# Nanobody substitutions against a Coprococcus eutactus alpha/beta hydrolase

Target hydrolase, possibly a single domain: MQDVILVSIEYPNSYNYDVIRKRDLQTNPDSFLHFIVDNLIPYLEEIYSVNPENMTLTGHSLGGYWAYYALFHNDTIGKNTFTNYYIGSPSMWANTGGKFMSTYEDEYYNRTQTLNANVYVTVGADEDKNFIFSIENFYNDLQGRNYSGLNLTYEKIEGYDHNTVFKPSIKNTLLMFYKKDSE

Starting nanobody: QVQLVESGGGLVQAGASLRLSCAASGSISDGYNVILGWYRQAPGKQRELVAAINAKGTNTNYADSVKGRFTISRDRAKNMVYLQMNSLKPEDTAVYYCNFWELEDDEPHESWGQGTQVTVSS

Here is the predicted structure of the unmutated complex.
């Protein structure tokens, strides 16, 4: 296993948690991506020796919806910062001002048919069947684009639900993206 | 609010074909928060999924018992969902229901049609 720096973004205790999550991940996803790329990453690069060619973005649930948003804006807002994505139990039901994730993906495809990314999508096998189907529907549509440069993997993890699937998923993410090649 | 009306049921002989139609009234988004489907309920049994389709009509899911024989499809312009049933068997006898499933703000909402009877004689 390569050395990995894990960064968790948390809100101050004084915030209304549900309102602020919705603001950053659903209502104004562009502003949150700007914060990460323009402020957080440069700060971390001043403190740590990071590999800019192997940066991973992770998100779960509504954060998974947002992680897809970041994927399709990596070429613009994201400044090509991220190479790898873990997208867990993404809330595909979510939208931004009436725009579903399919709209953002369609806009990306109209700009380019190249998506240089390694994307790992998971869902717990014990989650709501229609929620699982909604995730699979978007995954299949994305797969069917045949983007050049995209390594897209999906796993429905047996024995886990919406609240428990993150742990095995992040373990697999680290093994997938940060395994030492020479070992 | 989405309203659903099924049609196309009837009495047929084993091996025959039927096409069920479901007319939806109301606005249906193309979002991944919407799934449309056909369920069936035989006498004395619980309602079971037959086939599901996403709002865009690009992805489908079938019960094992109907794979290869039944096809779900969607006409988005006419706001219709169809179930083409081929090679019908007596065990396909049931009331068939059209279903609309929508998830908004983490709350699932379902609409059901009144059902249409399909009877397959041997």

The target site combines helix residues, including Asn130, Phe133, Asn137, Phe138 and Asp141, with loop residues such as Trp93 and Phe100. All three nanobody CDR loops touch it. Numbering is sequential along each chain, not by an antibody scheme.

All structures and outcomes here are computed predictions about the interface, not measurements. Each mutant is built from and compared with the baseline, the best design so far.

## Threonine at 31

Q: How does threonine in place of Gly31, in CDR1, fare?

A: The calculation strongly disfavors it, so the baseline stays. Gly31 only grazes the target's Phe100, and the mutant cannot be placed reliably. A branched side chain may crowd this spot or restrict a backbone that needs glycine's flexibility.

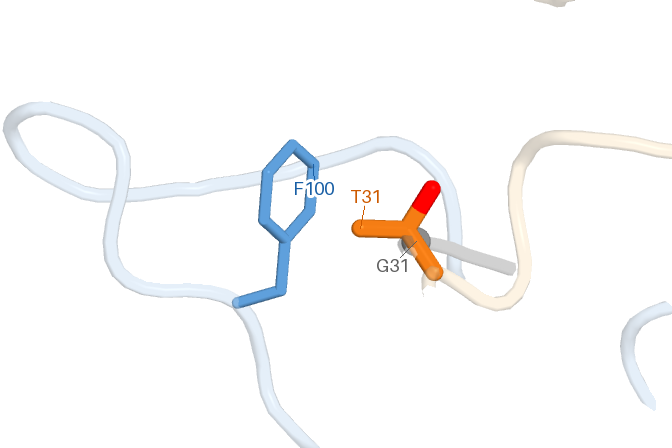
Threonine in place of Gly31 near Phe100, with the old side chain gray, the new one orange and target residues blue. Each close-up shows one of several predicted models, with close polar atoms joined by dashes; the text follows the consensus of the predictions, so the two can differ.

## Threonine at 54, methionine at 60

Q: What follows from threonine in place of Asn54 and methionine in place of Thr60, both in CDR2?

A: The pair is heavily disfavored and dropped. In the baseline, Asn54 rests against the target's Asn137, while Thr60 brushes its Phe133. The mutant has no dependable docking, and either substitution could be responsible.

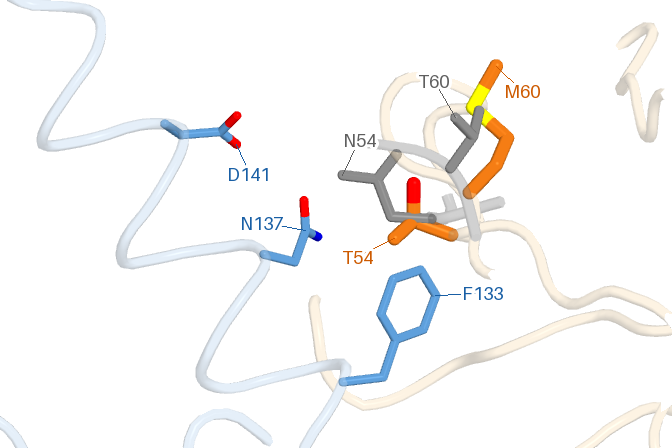
Threonine in place of Asn54 and methionine in place of Thr60, with target Phe133, Asn137 and Asp141.

## Valine at 31, isoleucine at 61

Q: What about valine in place of Gly31 with isoleucine in place of CDR2's Asn61?

A: This mutant is strongly disfavored and set aside. Isoleucine might seem a good partner for the target's Phe133, which Asn61 touches, but no trustworthy complex emerges. Valine may share threonine's difficulty at 31, although its effect is not isolated.

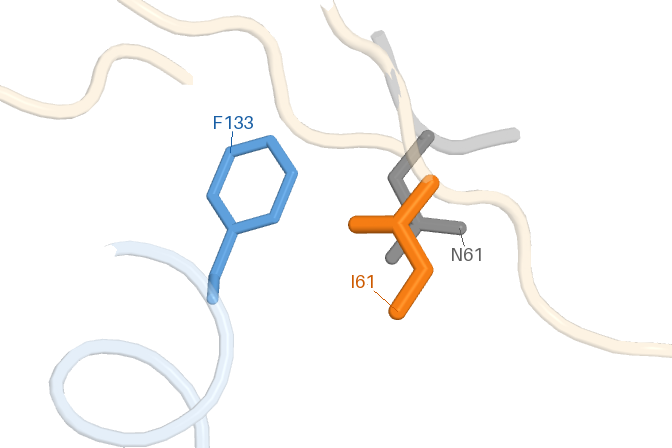
Isoleucine in place of Asn61, beside target Phe133.

## Glutamate at 103

Q: How does glutamate in place of Leu103, in CDR3, compare?

A: The calculation strongly favors it, making this the new baseline. Leucine touches the target's Trp93; glutamate keeps that contact and adds Phe131, which the binder's Trp101 now reaches too. Glutamate's methylene groups can lie against aromatic rings while its polar tip stays solvated, which may suit this position.

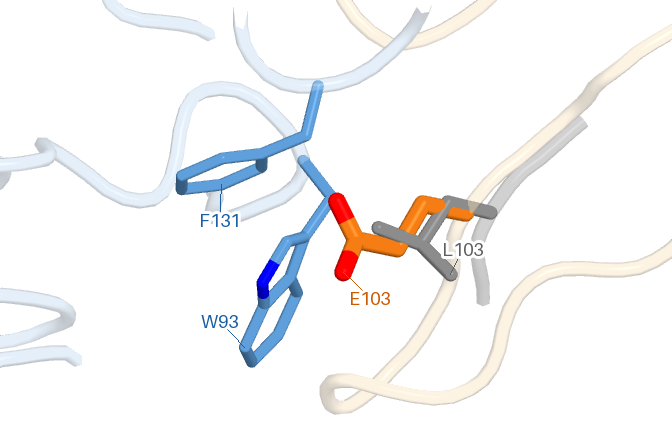
Glutamate in place of Leu103, with target Trp93 and Phe131.

## Isoleucine at 32, tyrosine at 106

Q: What happens with isoleucine in place of Tyr32 (CDR1) and tyrosine in place of Asp106 (CDR3)?

A: They are disfavored by a wide margin and discarded. Tyr32 contacts the target's Met92, Ser102, Asn137 and Phe138 and hydrogen-bonds to its Asp141, while the binder's Asp106 hydrogen-bonds to target Trp93. Isoleucine has neither ring nor hydroxyl, a plausible reason why the mutant's placement is uncertain.

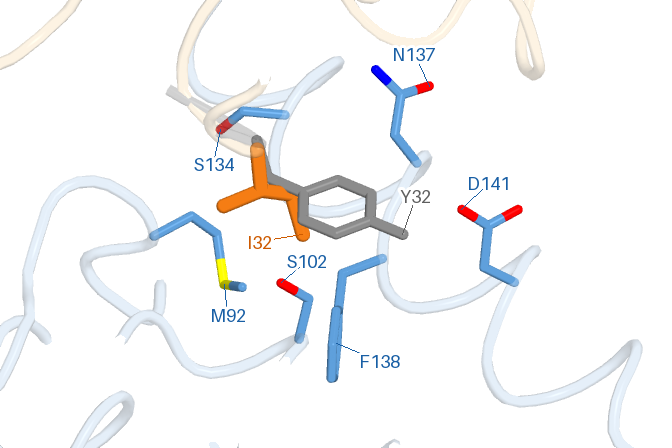
Isoleucine in place of Tyr32, laid onto the earlier design's pose, with target Met92, Ser102, Asn137, Phe138 and Asp141.

## Isoleucine at 32, serine at 58, lysine at 106

Q: And isoleucine in place of Tyr32, with serine in place of Thr58 (CDR2) and lysine in place of Asp106?

A: Again the calculation strongly disfavors the mutant, and the baseline holds. No reliable docking is found. Thr58 only skims the target's Asp141, so Tyr32 and Asp106 are likelier losses. Both mutants replace the two together, leaving their roles unresolved.

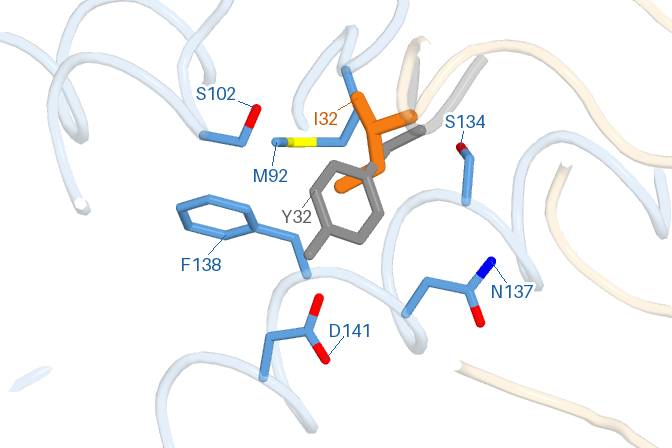
Isoleucine in place of Tyr32, with target residues including Asn137, Phe138 and Asp141.

## Proline at 35, asparagine at 105

Q: What comes of proline in place of Ile35 (CDR1) and asparagine in place of Asp105 (CDR3)?

A: The combination is sharply disfavored and left behind. Ile35 sits against the target's Asn130 and Phe133; Asp105 touches its Trp93 and forms a salt bridge with its Lys22. Proline could distort the backbone and asparagine removes the charge, so either might explain the lack of a credible complex.

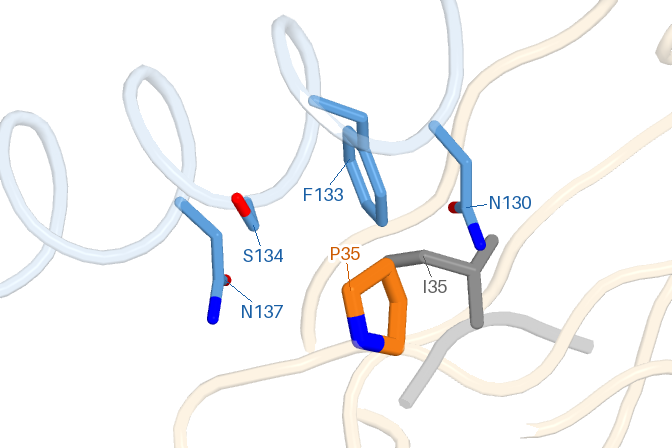
Proline in place of Ile35, with target Asn130, Phe133, Ser134 and Asn137.

## Valine at 35

Q: How does valine in place of Ile35 fare?

A: It is disfavored, and isoleucine stays. Both touch the target's Asn130 and Phe133, so the contacts do not explain the result. Being one carbon smaller, valine may fit less snugly.

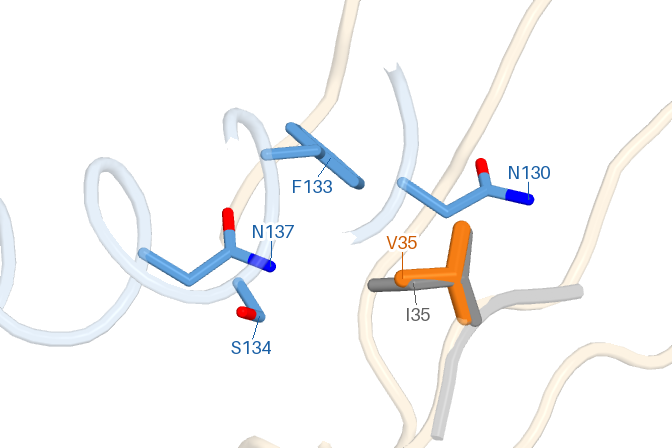
Valine in place of Ile35, with target Asn130, Phe133, Ser134 and Asn137.

## Glutamate at 30, glutamine at 103

Q: What is the effect of glutamate in place of Asp30 (CDR1) with glutamine in place of Glu103?

A: The calculation favors the pair, and both enter the baseline. Neither residue at 30 contacts the target consistently. Gln103 keeps the target's Trp93 but loses Phe131, and the binder's Asp106 loosens from Trp93. Meanwhile, binder Trp101 gains a hydrogen bond to target Asp128. Removing a negative charge may help near that aspartate, but neither substitution can be credited alone.

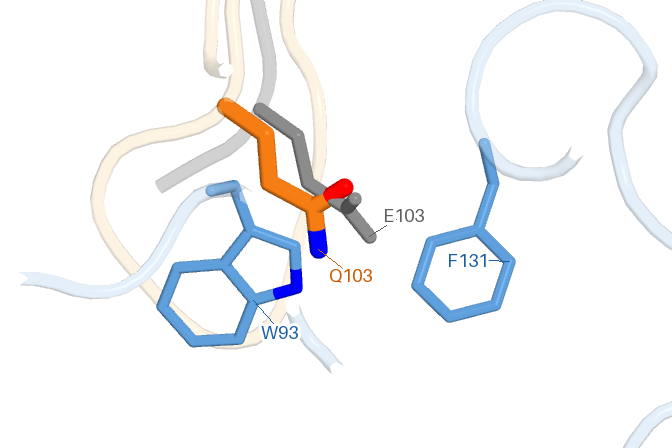
Glutamine in place of Glu103, with target Trp93 and Phe131.

## Tyrosine at 35, leucine at 59

Q: What about tyrosine in place of Ile35 and leucine in place of CDR2's Asn59?

A: The mutant is strongly disfavored and not kept. Tyr35 adds a hydrogen bond to the target's Asn130, and Leu59 adds target Glu136 to the existing Phe133 and Asn137 contacts. However, the binder's Trp101 loses its bond to Asp128 and its contact with Phe131. That loss may outweigh the gains here and elsewhere.

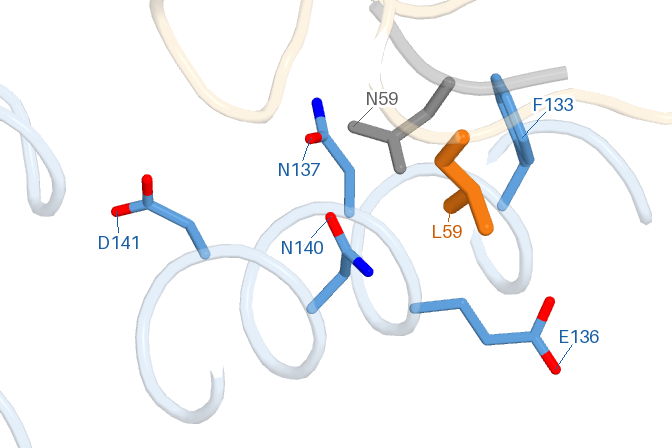
Leucine in place of Asn59, with target Phe133, Glu136, Asn137, Asn140 and Asp141.

## Valine at 35, with Glu30 and Gln103

Q: How does valine in place of Ile35 compare on this baseline?

A: The calculation is essentially indifferent, so isoleucine remains. Valine preserves the contacts with target Asn130 and Phe133, and the backbone of binder Tyr32 gains a hydrogen bond to target Ser134. The cost of this trim seems to depend on the surrounding sequence.

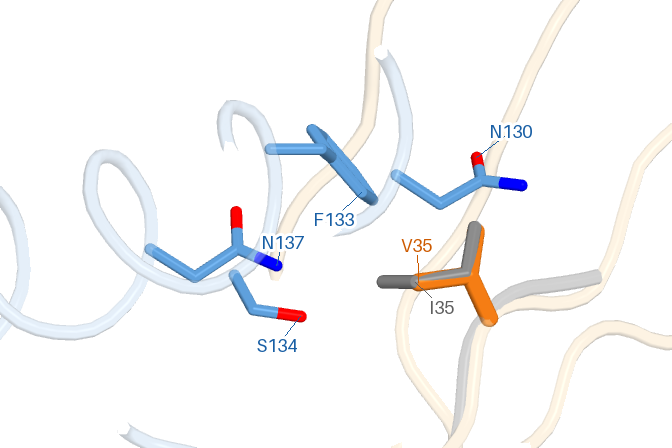
Valine in place of Ile35, near target Asn130, Phe133, Ser134 and Asn137.

## Leucine at 103

Q: What happens with leucine in place of Gln103?

A: Leucine is heavily disfavored, and glutamine stays. Both touch the target's Trp93, and the binder's Asp106 even regains its contact there, so the contacts offer no explanation. Together with the glutamate result, this suggests that 103 suits an unbranched side chain with a polar end.

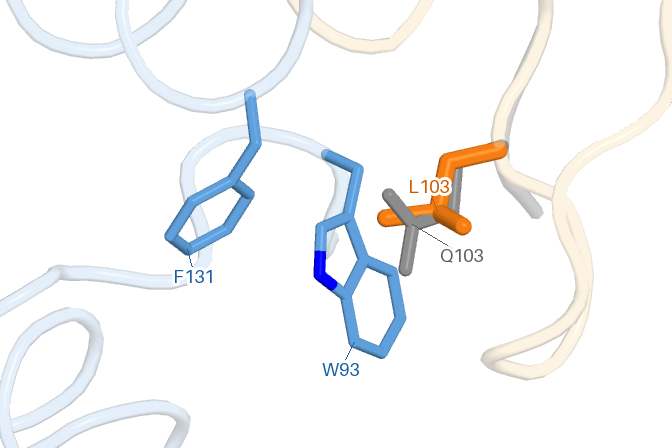
Leucine in place of Gln103, with target Trp93 and Phe131.

## Serine at 31, valine at 35, glutamate at 103

Q: What follows from serine in place of Gly31, valine in place of Ile35 and glutamate in place of Gln103?

A: The calculation strongly disfavors the trio, leaving the baseline unchanged. Ser31 settles against the target's Phe100 while binder Asn33 loses it. Positions 35 and 103 keep their partners, and binder Asp105 regains target Lys22 and Trp93. Valine alone makes little difference on this baseline, so serine, glutamate or the combination is the likelier cause.

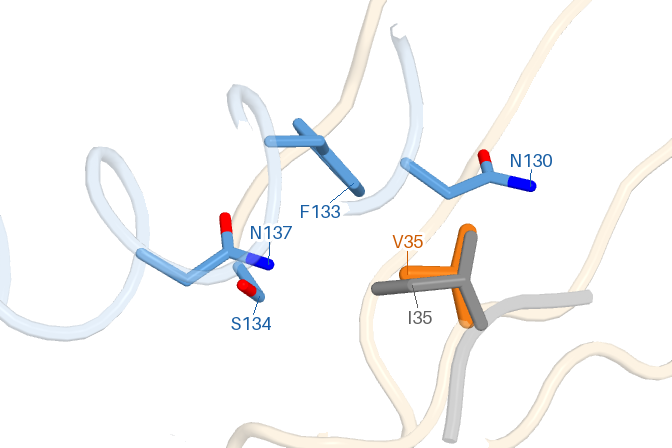
Valine in place of Ile35, alongside target Asn130, Phe133, Ser134 and Asn137.

## Arginine at 52 and 54, alanine at 60

Q: How does CDR2 respond to arginine in place of both Ala52 and Asn54, with alanine in place of Thr60?

A: The mutant is favored and becomes the baseline. Arg52 keeps alanine's contact with the target's Phe133 and adds hydrogen bonds to its Asn130 and Lys129 backbone. Arg54 trades target Asn137 for a salt bridge with Asp141, while position 60 still only brushes Phe133. These long hydrogen-bond donors plausibly offset the loss of binder Tyr32's contact with Met92 and Asn33's with Phe100, though no substitution is isolated.

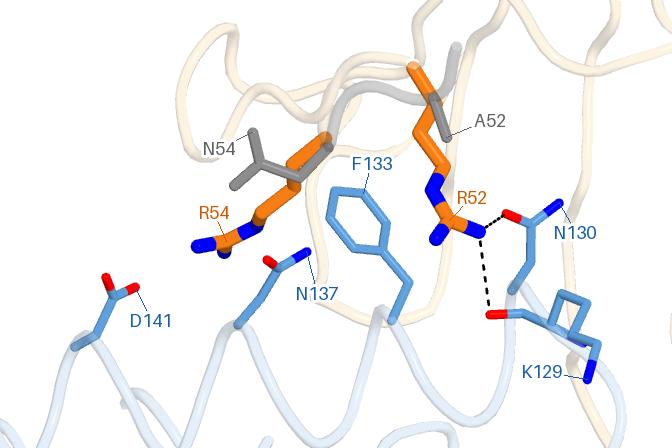
Arginine in place of Ala52 and Asn54, with target Lys129, Asn130, Phe133, Asn137 and Asp141.

## Leucine at 101 and 106

Q: What about leucine in place of both Trp101 and Asp106, in CDR3?

A: The calculation disfavors them, and neither is kept. Trp101 hydrogen-bonds to the target's Asp128 and touches its Asn130 and Phe131; leucine, smaller and lacking a side-chain donor, retains only Asn130. Position 106 loses its faint contact with target Trp93. Binder Gln103 shifts from Trp93 to Asn130 and Phe131, and Arg52 loses its bond to Lys129. Removing the indole ring is the likelier cause.

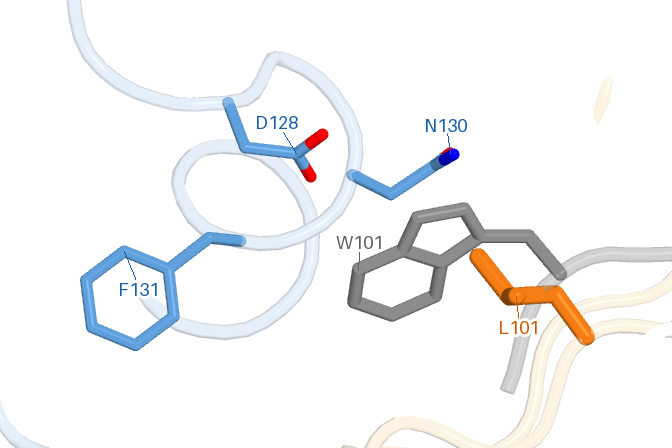
Leucine in place of Trp101, with target Asp128, Asn130 and Phe131.

## Alanine at 52, leucine at 103

Q: What comes of alanine in place of Arg52 and leucine in place of Gln103?

A: They are strongly disfavored, so the baseline stands. The mutant cannot be positioned with confidence. Alanine cannot make arginine's bonds to target Lys129 and Asn130, but Leu103 alone is already costly on the previous baseline, so arginine's share is unclear.

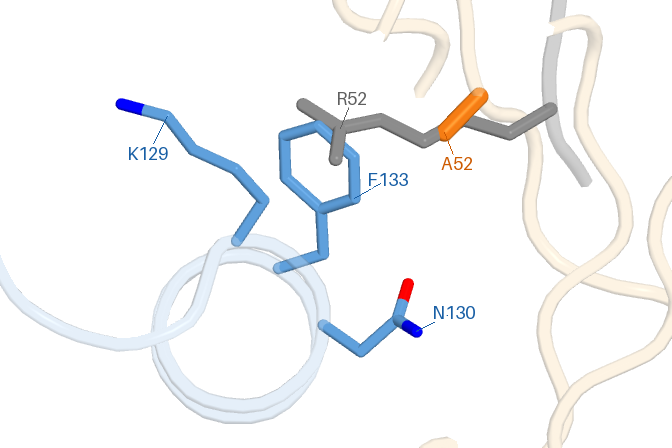
Alanine in place of Arg52, with target Lys129, Asn130 and Phe133.

## The overall best design

The best design carries Glu30, Arg52, Arg54, Ala60 and Gln103. The calculation strongly favors it over the start and predicts its interface with confidence.

Final nanobody: QVQLVESGGGLVQAGASLRLSCAASGSISEGYNVILGWYRQAPGKQRELVARIRAKGTNANYADSVKGRFTISRDRAKNMVYLQMNSLKPEDTAVYYCNFWEQEDDEPHESWGQGTQVTVSS

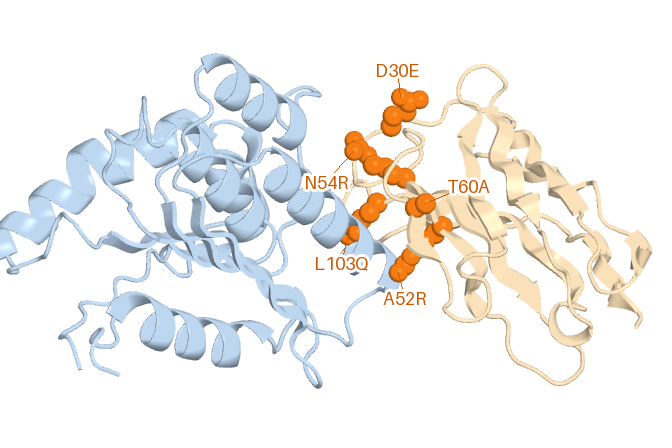
The final complex, with the target pale blue, the binder pale orange and side chains that differ from the start as orange spheres.

## What this target wants from a binder

The predictions favor a binder that covers the target's aromatic residues while hydrogen-bonding to their polar neighbors. In CDR1, Tyr32 lays a ring against target Phe138 and bonds to Asp141, Asn33 touches Trp93, and aliphatic Ile35 meets Asn130 and Phe133.

In CDR2, they favor long, positive donors, tested as a group with Ala60: Arg52 for the target's Lys129 backbone and Asn130, and Arg54 for its Asp141. Binder Asn59 also bonds to Asp141, and Asn61 touches Phe133. In CDR3, they favor tryptophan at 101, facing target Asp128 and Phe131, and polar glutamine or glutamate at 103, beside Trp93.

The clearest substitutions to avoid are leucine at 103 and threonine at 31, and every mutant lacking Gly31 is disfavored. Replacing Tyr32 or Trp101, or putting proline or tyrosine at 35, also looks unfavorable, though only combinations support this. Extra contacts alone do not ensure stronger predicted binding.